# Changes to a nanobody against toxin ParE3

The target is toxin ParE3 from Hyphomicrobiales.

Target sequence: MAAQLFFTEAAQADLDQLFAWIAARAGEERARAYVGRIERACHGLLPFPQPVTARDDVRPGLRIVGFERRVSIAFTVRGGDVIVLRILYAGRNLGGAFGPEA

Starting nanobody, numbered sequentially along the chain: QVQLQESGGGLVQAGGSLRLSCAASAALSRFYVVGWYRQAPGKERAAAAAALDDGRTRAADSVKGRFTISRDNAKNTVYLQMNSLKPEDTAVYYCAASRGGRSGKYYWGQGTQVTVSS

Structure prediction before any mutation:
């Protein structure tokens, strides 16, 4: 019986796209460092899911926490596990990220 | 793989103290999060305290002010100092750690029993 952190395929793709976007503008070293800090922040959620913004109006069970003002980590908690759903960088919105079954 | 070994559990009277130790087979500096979880009889496992690699620590409300987590990177050991113990602290205590990445895997120790008698 273990608590775990999962990244959905969409969240993994979000991280890959963010890496590529930063690498193109600021180099791979900075991109890797920034994405690594986001991953670390996600792991920090597991022991104690922090007080976060509930967005059940967008999707039942959705929780949002900010990272360094430019990133939103969208996640849910199921059975003690944390499931990272999306990593949203500035200029993206929740409506586009969480459409009906899309 | 990483191994975690707990020690320091036992029987103690209410109001007493115990110090749990968790020895890691890999450098503690390689873990994003280390912490202590506990599972009381008939209850789900829950985090008691955690230490992040940036020095921040966190504790459950039920143990704040009584439990202190610390880490000694030179000894690859995580400690849980438990003071003012109560019968409700009776549980199996597990050391846990995550190295990060996208796998989400936590490494777990085998657990150590803490029993607080009245």
């Amino acid at each position: 019986m273990a608590a775990q952190l999962f990244f959905t395929e969409a969240a993994q793709a979000d991280l890959d796209q963010l890496f590529a976007w930063i690498a193109a503008r600021a180099g791979e070293e900075r991109a890797r460092a920034y994405v690594g800090r986001i991953e670390r922040a996600c792991h920090g959620l597991l022991p104690f899911p922090q007080p976060v913004t509930a967005r059940d109006d967008v999707r039942p069970g959705l929780r949002i926490v900010g990272f360094e003002r430019r990133v939103s980590i969208a996640f849910t908690v199921r059975g003690g596990d944390v499931i990272v759903l999306r990593i949203l960088y500035a200029g993206r919105n929740l409506g586009g990220a969480f459409g009906p079954e899309a | 793989q990483v191994q975690l070994q707990e020690s320091g559990g036992g029987l103690v009277q209410a109001g007493g103290s115990l110090r749990l130790s968790c020895a890691a087979s890999a450098a503690l500096s390689r873990f994003y999060v280390v912490g202590w979880y506990r599972q009381a009889p008939g209850k789900e496992r829950a985090a008691a305290a955690a230490a992040l690699d940036d020095g921040r620590t966190r504790a459950a409300d039920s143990v704040k002010g009584r439990f202190t987590i610390s880490r000694d990177n030179a000894k690859n050991t995580v400690y849980l100092q438990m003071n003012s113990l109560k019968p409700e602290d009776t549980a199996v205590y597990y050391c846990a750690a995550s190295r990060g990445g996208r796998s989400g895997k936590y490494y777990w120790g085998q657990g150590t029993q803490v029993t607080v008698s009245s």

All structures and binding effects described here are computed predictions, not measurements.

## 1. S98L

S98, in the binder's CDR3, hydrogen-bonds to H43 on a target helix. Adding S98L to the binder should make binding weaker. The leucine design has no reliable placement on the target, so there are no new contacts to inspect. Leucine cannot make the hydroxyl's hydrogen bond and needs more room, and either could matter. The starting nanobody remains the working design.

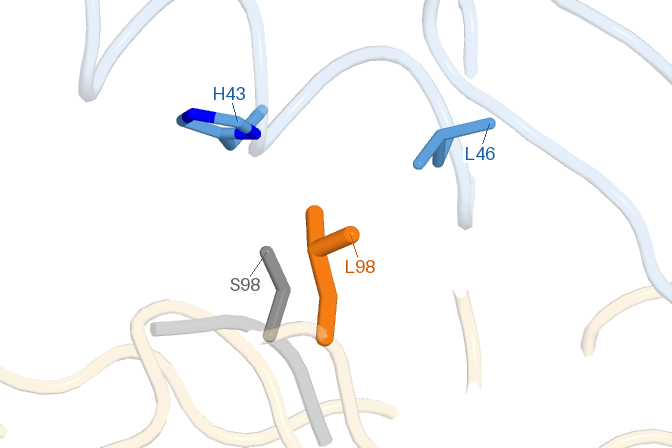
S98L beside target H43 and L46, with the old side chain gray, the new one orange and target residues blue. Only one of the repeated predictions is pictured each time, with dashes for its possible hydrogen bonds; the text goes by what most predictions agree on, which may be fewer bonds.

## 2. A50W

A50, in CDR2, lies against P47 and F48 of a target loop. Following A50W, predicted binding to the target is reduced. The complex is now too uncertain to interpret, but I suspect that the methyl group already fits closely against these two rings and leaves no space for an indole. Alanine stays.

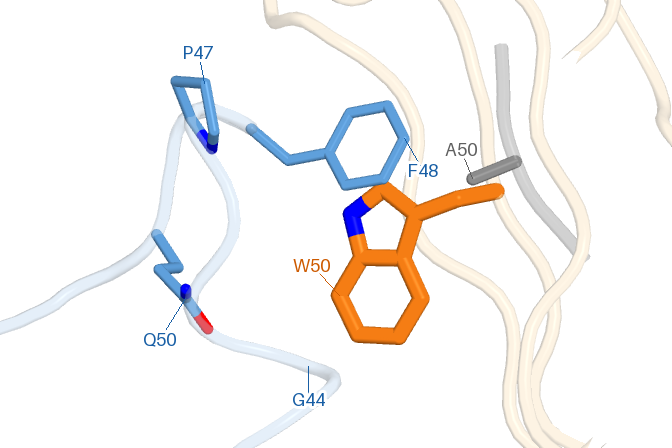
A50W with target G44, P47, F48 and Q50.

## 3. R58S

CDR2 also meets target F48 through R58. It would seem that R58S leaves predicted affinity for the target lower. No convincing bound arrangement emerges. Arginine's long chain can offer packing surface to an aromatic ring, and serine is probably too short to do the same. The change is dropped.

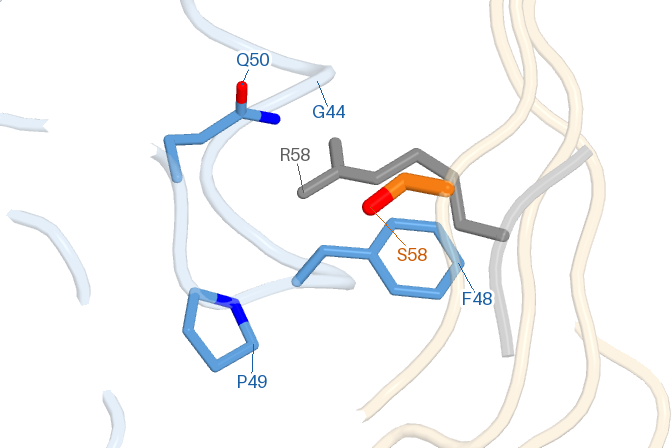
R58S with target G44, F48, P49 and Q50.

## 4. D53F and S103T

In the binder, D53 of CDR2 forms a salt bridge with target R40, while S103 of CDR3 only grazes target L5. What is modeled here is D53F with S103T, and the pair appears to enhance binding. F53 packs against target R40, and binder L52 and R102 gain packing on target G44 and E39, respectively. T103 is as peripheral as the serine was. A ring lying along the arginine is a plausible source of the gain, though this design cannot separate the two changes. Both enter the working design.

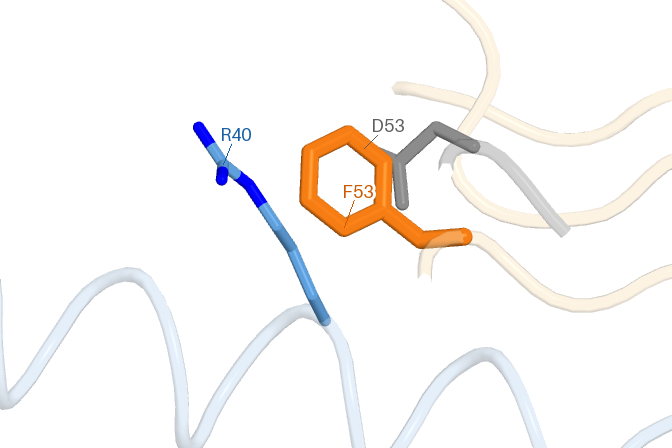
D53F next to target R40.

## 5. S98N

S98N replaces the binder hydroxyl that bonds to target H43 with an amide. Adding it should make binding much weaker. The nanobody cannot be placed with confidence. Since asparagine can also form hydrogen bonds, polarity alone seems insufficient, and serine's small size or exact reach may be what counts. S98 is retained.

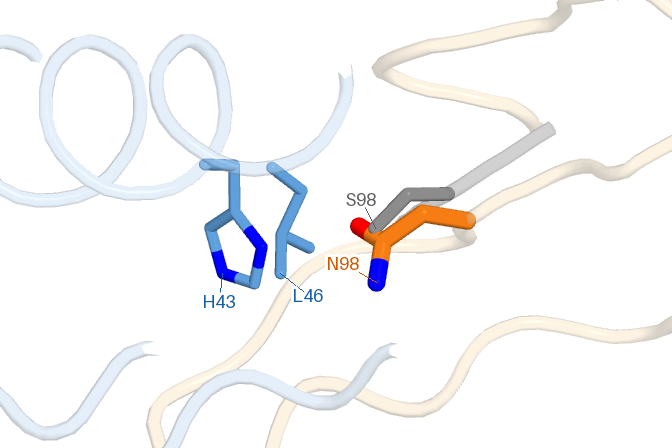
S98N with target H43 and L46.

## 6. S98D and G104L

Binder S98 bonds to target H43, and G104, further along CDR3, makes a backbone-to-backbone hydrogen bond with L5 on a target strand. Following S98D and G104L together, predicted binding is reduced. There is no trustworthy model of the complex. Either change could disturb the hydrogen bond at its own position, so the blame cannot be assigned, and neither is kept.

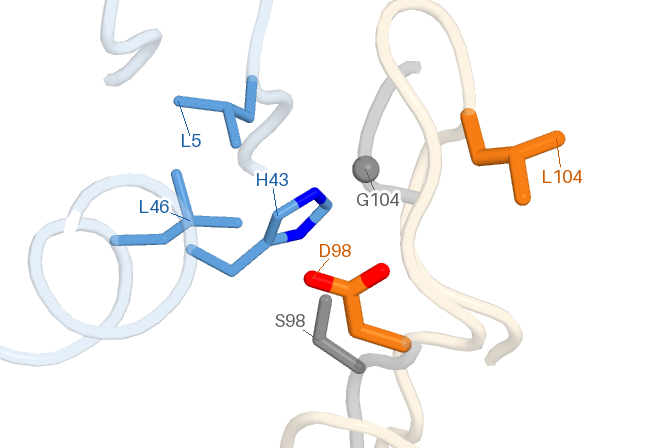
S98D and G104L with target L5, H43 and L46.

## 7. R58W and G104F

R58W and G104F put aromatic rings where the binder's arginine rests on target F48 and its glycine pairs with target L5. It would seem that they leave predicted affinity far lower. The binding mode becomes uncertain. Crowding at one or both sites is a reasonable guess, and the working design stays as it is.

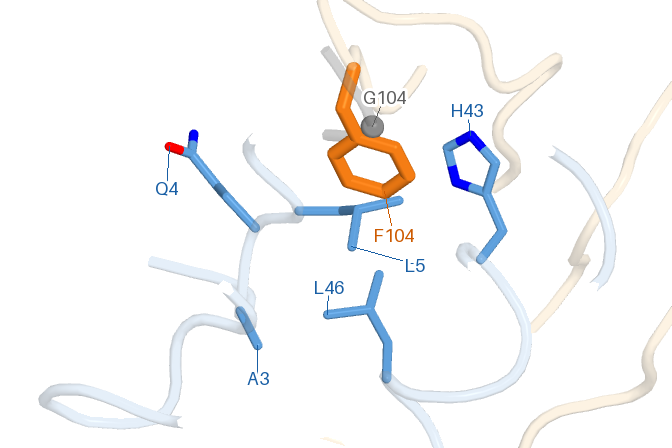
G104F with target A3, Q4, L5, H43 and L46.

## 8. Y106L

Y106, late in CDR3, packs against target A3 and L46 in the working design. The change modeled is Y106L, and it appears to enhance binding. Leucine keeps both contacts and adds a backbone-to-backbone hydrogen bond with target A3. Elsewhere, binder Y37 gains contact with target P47, and binder F53 with target R37. The smaller hydrophobic side chain may let CDR3 settle close enough to extend its backbone pairing. L106 is carried forward.

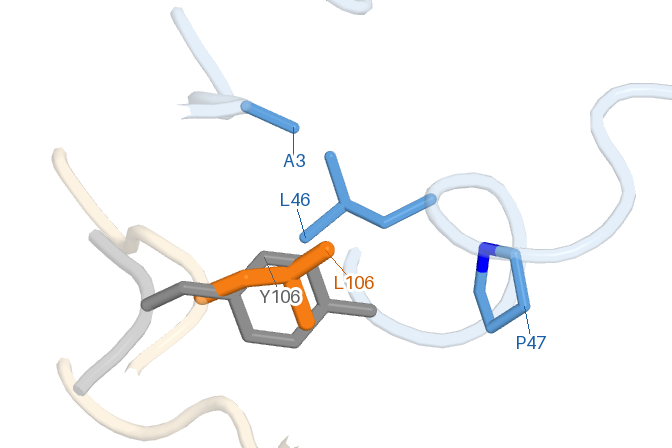
Y106L with target A3, L46 and P47.

## 9. F53M

Binder F53 now covers R37, R40 and A41 on the target helix. Adding F53M should make binding weaker. Methionine holds only R40 of the three, and binder L52 loses target G44. Binder Y32 gains packing on target E39 and binder R102 bonds to the backbone of target Q12, apparently without making up the difference. A broad, rigid ring seems to cover this patch better than a flexible chain, so F53 stays.

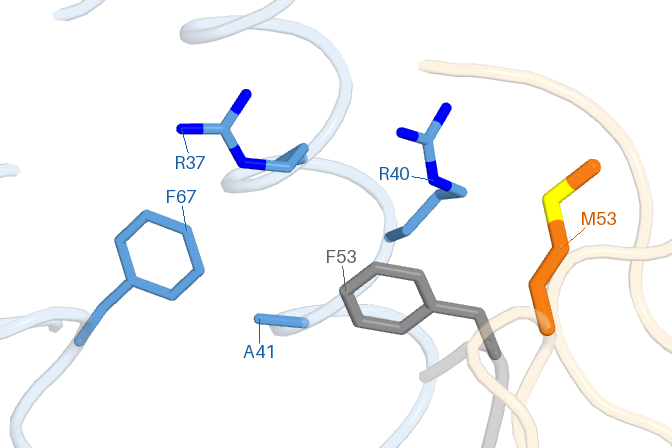
F53M with target R37, R40, A41 and F67.

## 10. F53D and R58T

Both positions lie in CDR2, with F53 on target R37, R40 and A41, and R58 on target F48. Following F53D and R58T, predicted binding is greatly reduced. Aspartate restores the salt bridge to target R40, and threonine still touches F48. Binder Y32 gains target E39 and the backbone of binder R99 bonds to target H43, but the ring's packing is gone, as is binder L52's contact with target G44. The salt bridge may be a poor exchange for that surface, although R58T could share the cost. Neither change is kept.

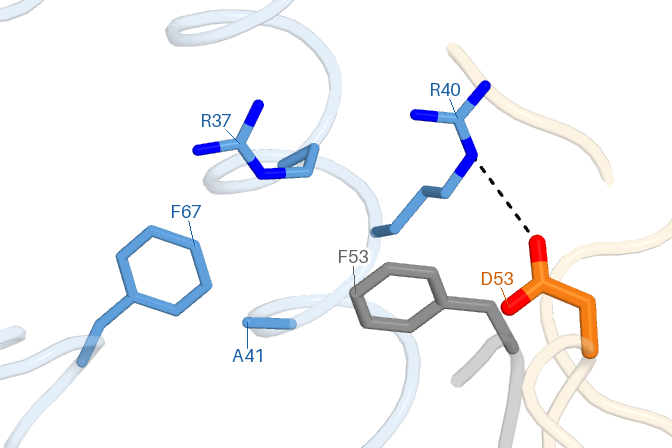
F53D with target R37, R40, A41 and F67.

## 11. R99W

R99 in CDR3 makes only glancing contact with target H43. It would seem that R99W leaves predicted affinity higher. Tryptophan is just as marginal at H43, and the gain in packing is elsewhere, between binder V33 and target G44. The contacts do not really explain the result. A shift in loop shape, or less positive charge near an arginine-rich helix, might contribute. W99 joins the working design.

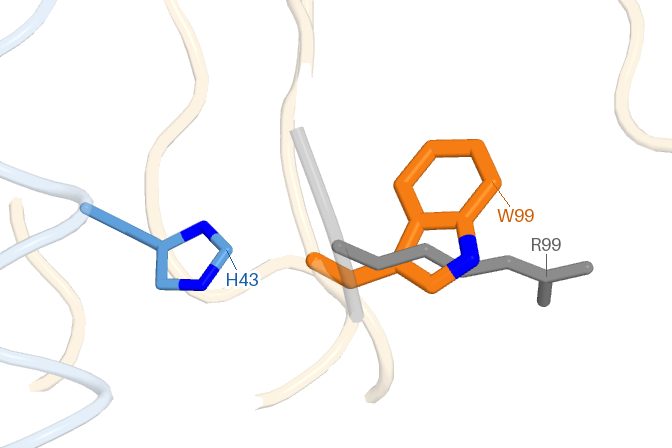
R99W near target H43.

## 12. R58Q

R58Q removes the charge from the binder side chain lying against target F48. As modeled, it appears to leave binding essentially unaffected. Glutamine preserves the F48 contact, which suggests that a fairly long, flexible side chain matters more here than a positive charge. With no clear advantage to the change, the working design keeps R58.

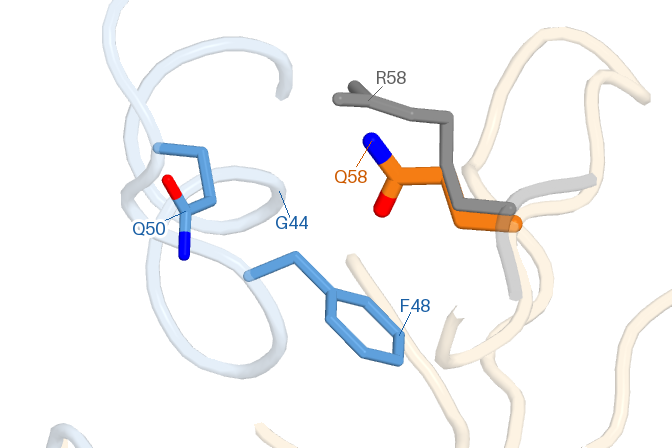
R58Q with target G44, F48 and Q50.

## 13. F53L and G100R

Binder F53 spans target R37, R40 and A41, whereas G100 in CDR3 just brushes target H43. Adding F53L and G100R should make binding much weaker. Leucine hardly reaches R40, and the new arginine hardly reaches H43. Binder Y32 and D54 pick up target E39 and R40, but binder V33, A50 and K105 lose target G44, F48 and Q4, respectively. Loss of the ring, a less flexible CDR3 or the added charge could each contribute. Both changes are discarded.

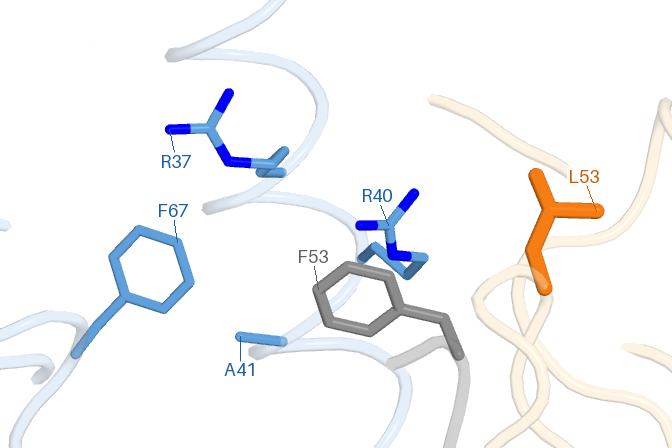
F53L with target R37, R40, A41 and F67.

## 14. G100S

G100S adds a small side chain to the binder glycine at the edge of target H43. Following this change, predicted binding is reduced. Serine actually gains a backbone hydrogen bond to H43, so the contacts do not account for the loss. Perhaps the loop needs a backbone conformation that glycine adopts more easily. G100 remains.

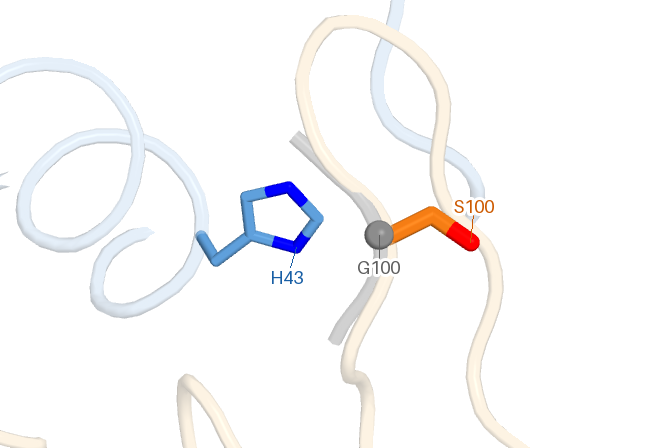
G100S beside target H43.

## 15. G104W

Binder G104 pairs with target L5 through the backbone alone. It would seem that G104W leaves predicted affinity far lower. Tryptophan packs against target Q4, L5 and H43 and still bonds to the L5 backbone, while binder W108 reaches target A2. However, binder V33 loses target G44 and binder F53 loses target R37. My reading is that making room for the indole shifts the nanobody on the helix. Glycine is kept.

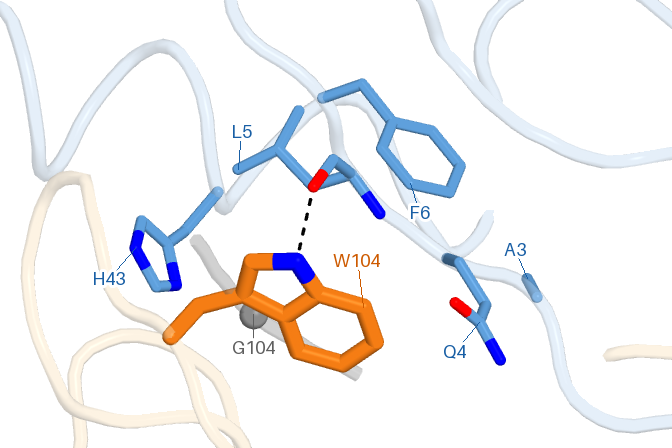
G104W with target A3, Q4, L5, F6 and H43.

## 16. R58T

R58T, now on its own, shortens the binder side chain that leans on target F48. In the model it appears to impair binding. Threonine still contacts F48, but binder A50 no longer does. With serine also unfavorable and glutamine tolerated, short side chains seem to support the packing around this target ring less well. R58 stays.

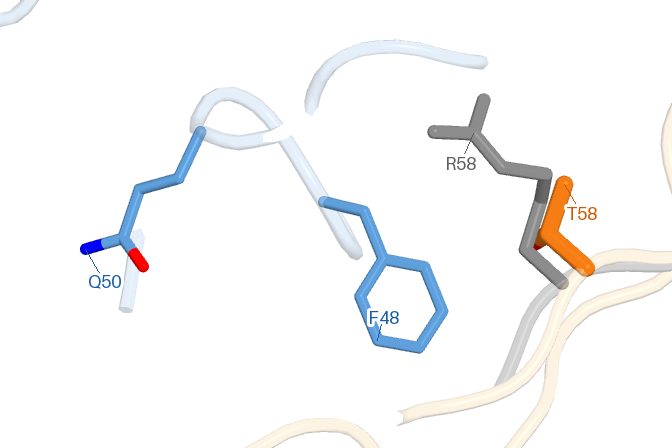
R58T with target F48 and Q50.

## 17. Y32D

Y32, in CDR1, rests against target R40 and H43. Adding Y32D to the binder should make binding tighter. Aspartate keeps both contacts and forms a salt bridge with R40, and the backbones of binder S29 and F31 now hydrogen-bond to that same arginine. The shorter, acidic side chain probably lets CDR1 close around R40 while complementing its charge. D32 becomes part of the working design.

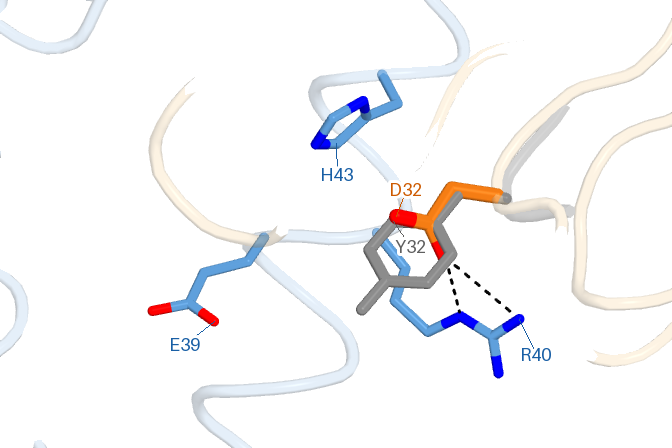
Y32D with target E39, R40 and H43.

## 18. G104V

G104V places a compact, branched side chain on the binder glycine that pairs with target L5. Following this change, predicted binding is greatly reduced. The backbone bond survives, valine packs against target L5 and H43, and binder D32 gains a hydrogen bond to H43, but binder L52 loses target G44. These contacts alone hardly explain so large a drop. As with tryptophan, added bulk may strain CDR3 or displace the binder on the helix. G104 is retained.

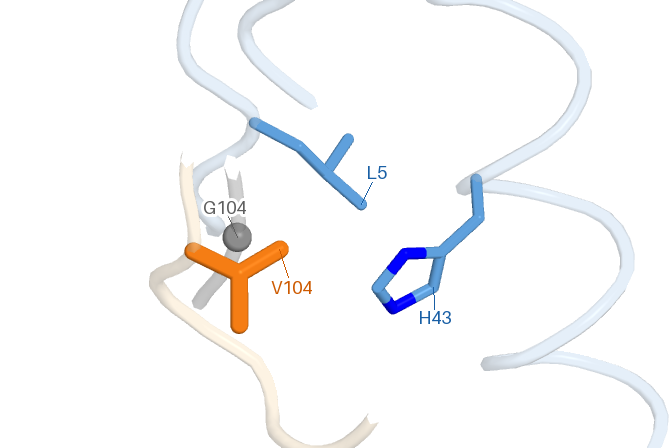
G104V with target L5 and H43.

## 19. G101L and K105F

In CDR3, G101 makes a backbone hydrogen bond to target H43, and K105 lies along target Q4. What is modeled here is G101L with K105F, and the pair appears to impair binding. Both contacts persist and leucine adds packing on target E39, but binder L52 again loses target G44. Replacing a loop glycine may be the cost, though K105F cannot be excluded. Neither is carried forward.

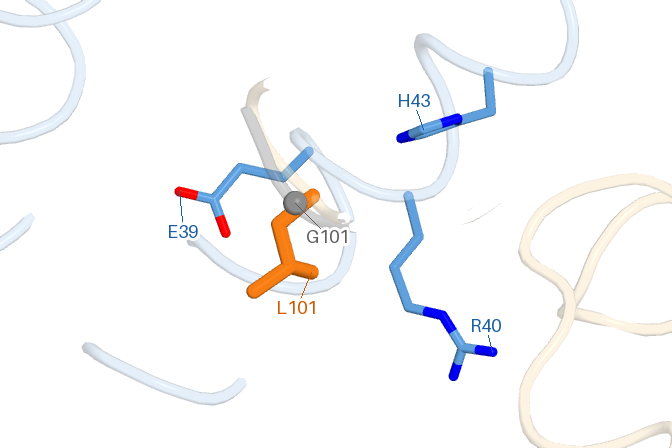
G101L with target E39, R40 and H43.

## The final design and what ParE3 favors

The best design is number 17, which carries Y32D, D53F, R99W, S103T and Y106L. It is predicted to bind far better than the starting nanobody, and its interface is modeled with confidence.

Final sequence: QVQLQESGGGLVQAGGSLRLSCAASAALSRFDVVGWYRQAPGKERAAAAAALFDGRTRAADSVKGRFTISRDNAKNTVYLQMNSLKPEDTAVYYCAASWGGRTGKLYWGQGTQVTVSS

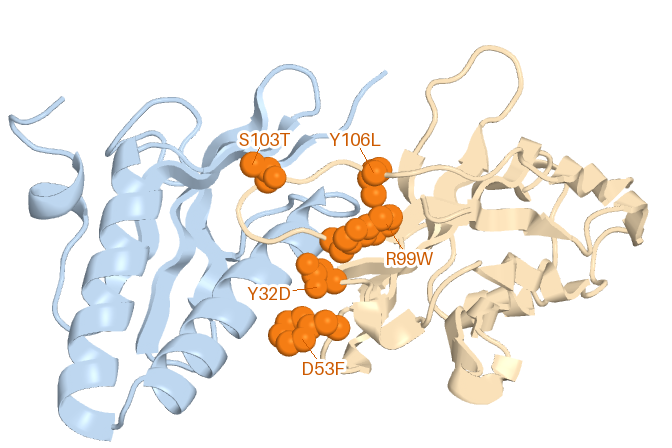
The whole final complex, with the target pale blue, the binder pale orange and the side chains that differ from the start as orange spheres.

On the target helix, the predictions favor engaging R40 with both charge and packing. Aspartate at binder position 32 supplies a salt bridge, supported by CDR1 backbone bonds, while phenylalanine at 53 covers target R37, R40 and A41. Target H43 is best met by the small hydroxyl of binder S98, alongside the backbone of G101. Tryptophan is favored over arginine at binder position 99, for unclear reasons. Binder R102 forms salt bridges with target D16 and E39 and packs against F7 and L15, although no design tests its importance.

Near the target's N-terminus, the predictions favor backbone pairing, with binder G104 against target L5 and a moderately sized hydrophobic residue, binder L106, against target A3. At the target's P47 and F48 loop, they favor a small residue at binder position 50 and a long, flexible one at 58, either arginine or glutamine.

The predictions argue against bulk at binder positions 50 and 98, short side chains at 58, giving up the ring at 53, and replacing the CDR3 glycines, especially G104. A larger side chain there can add local contacts and still lower predicted affinity.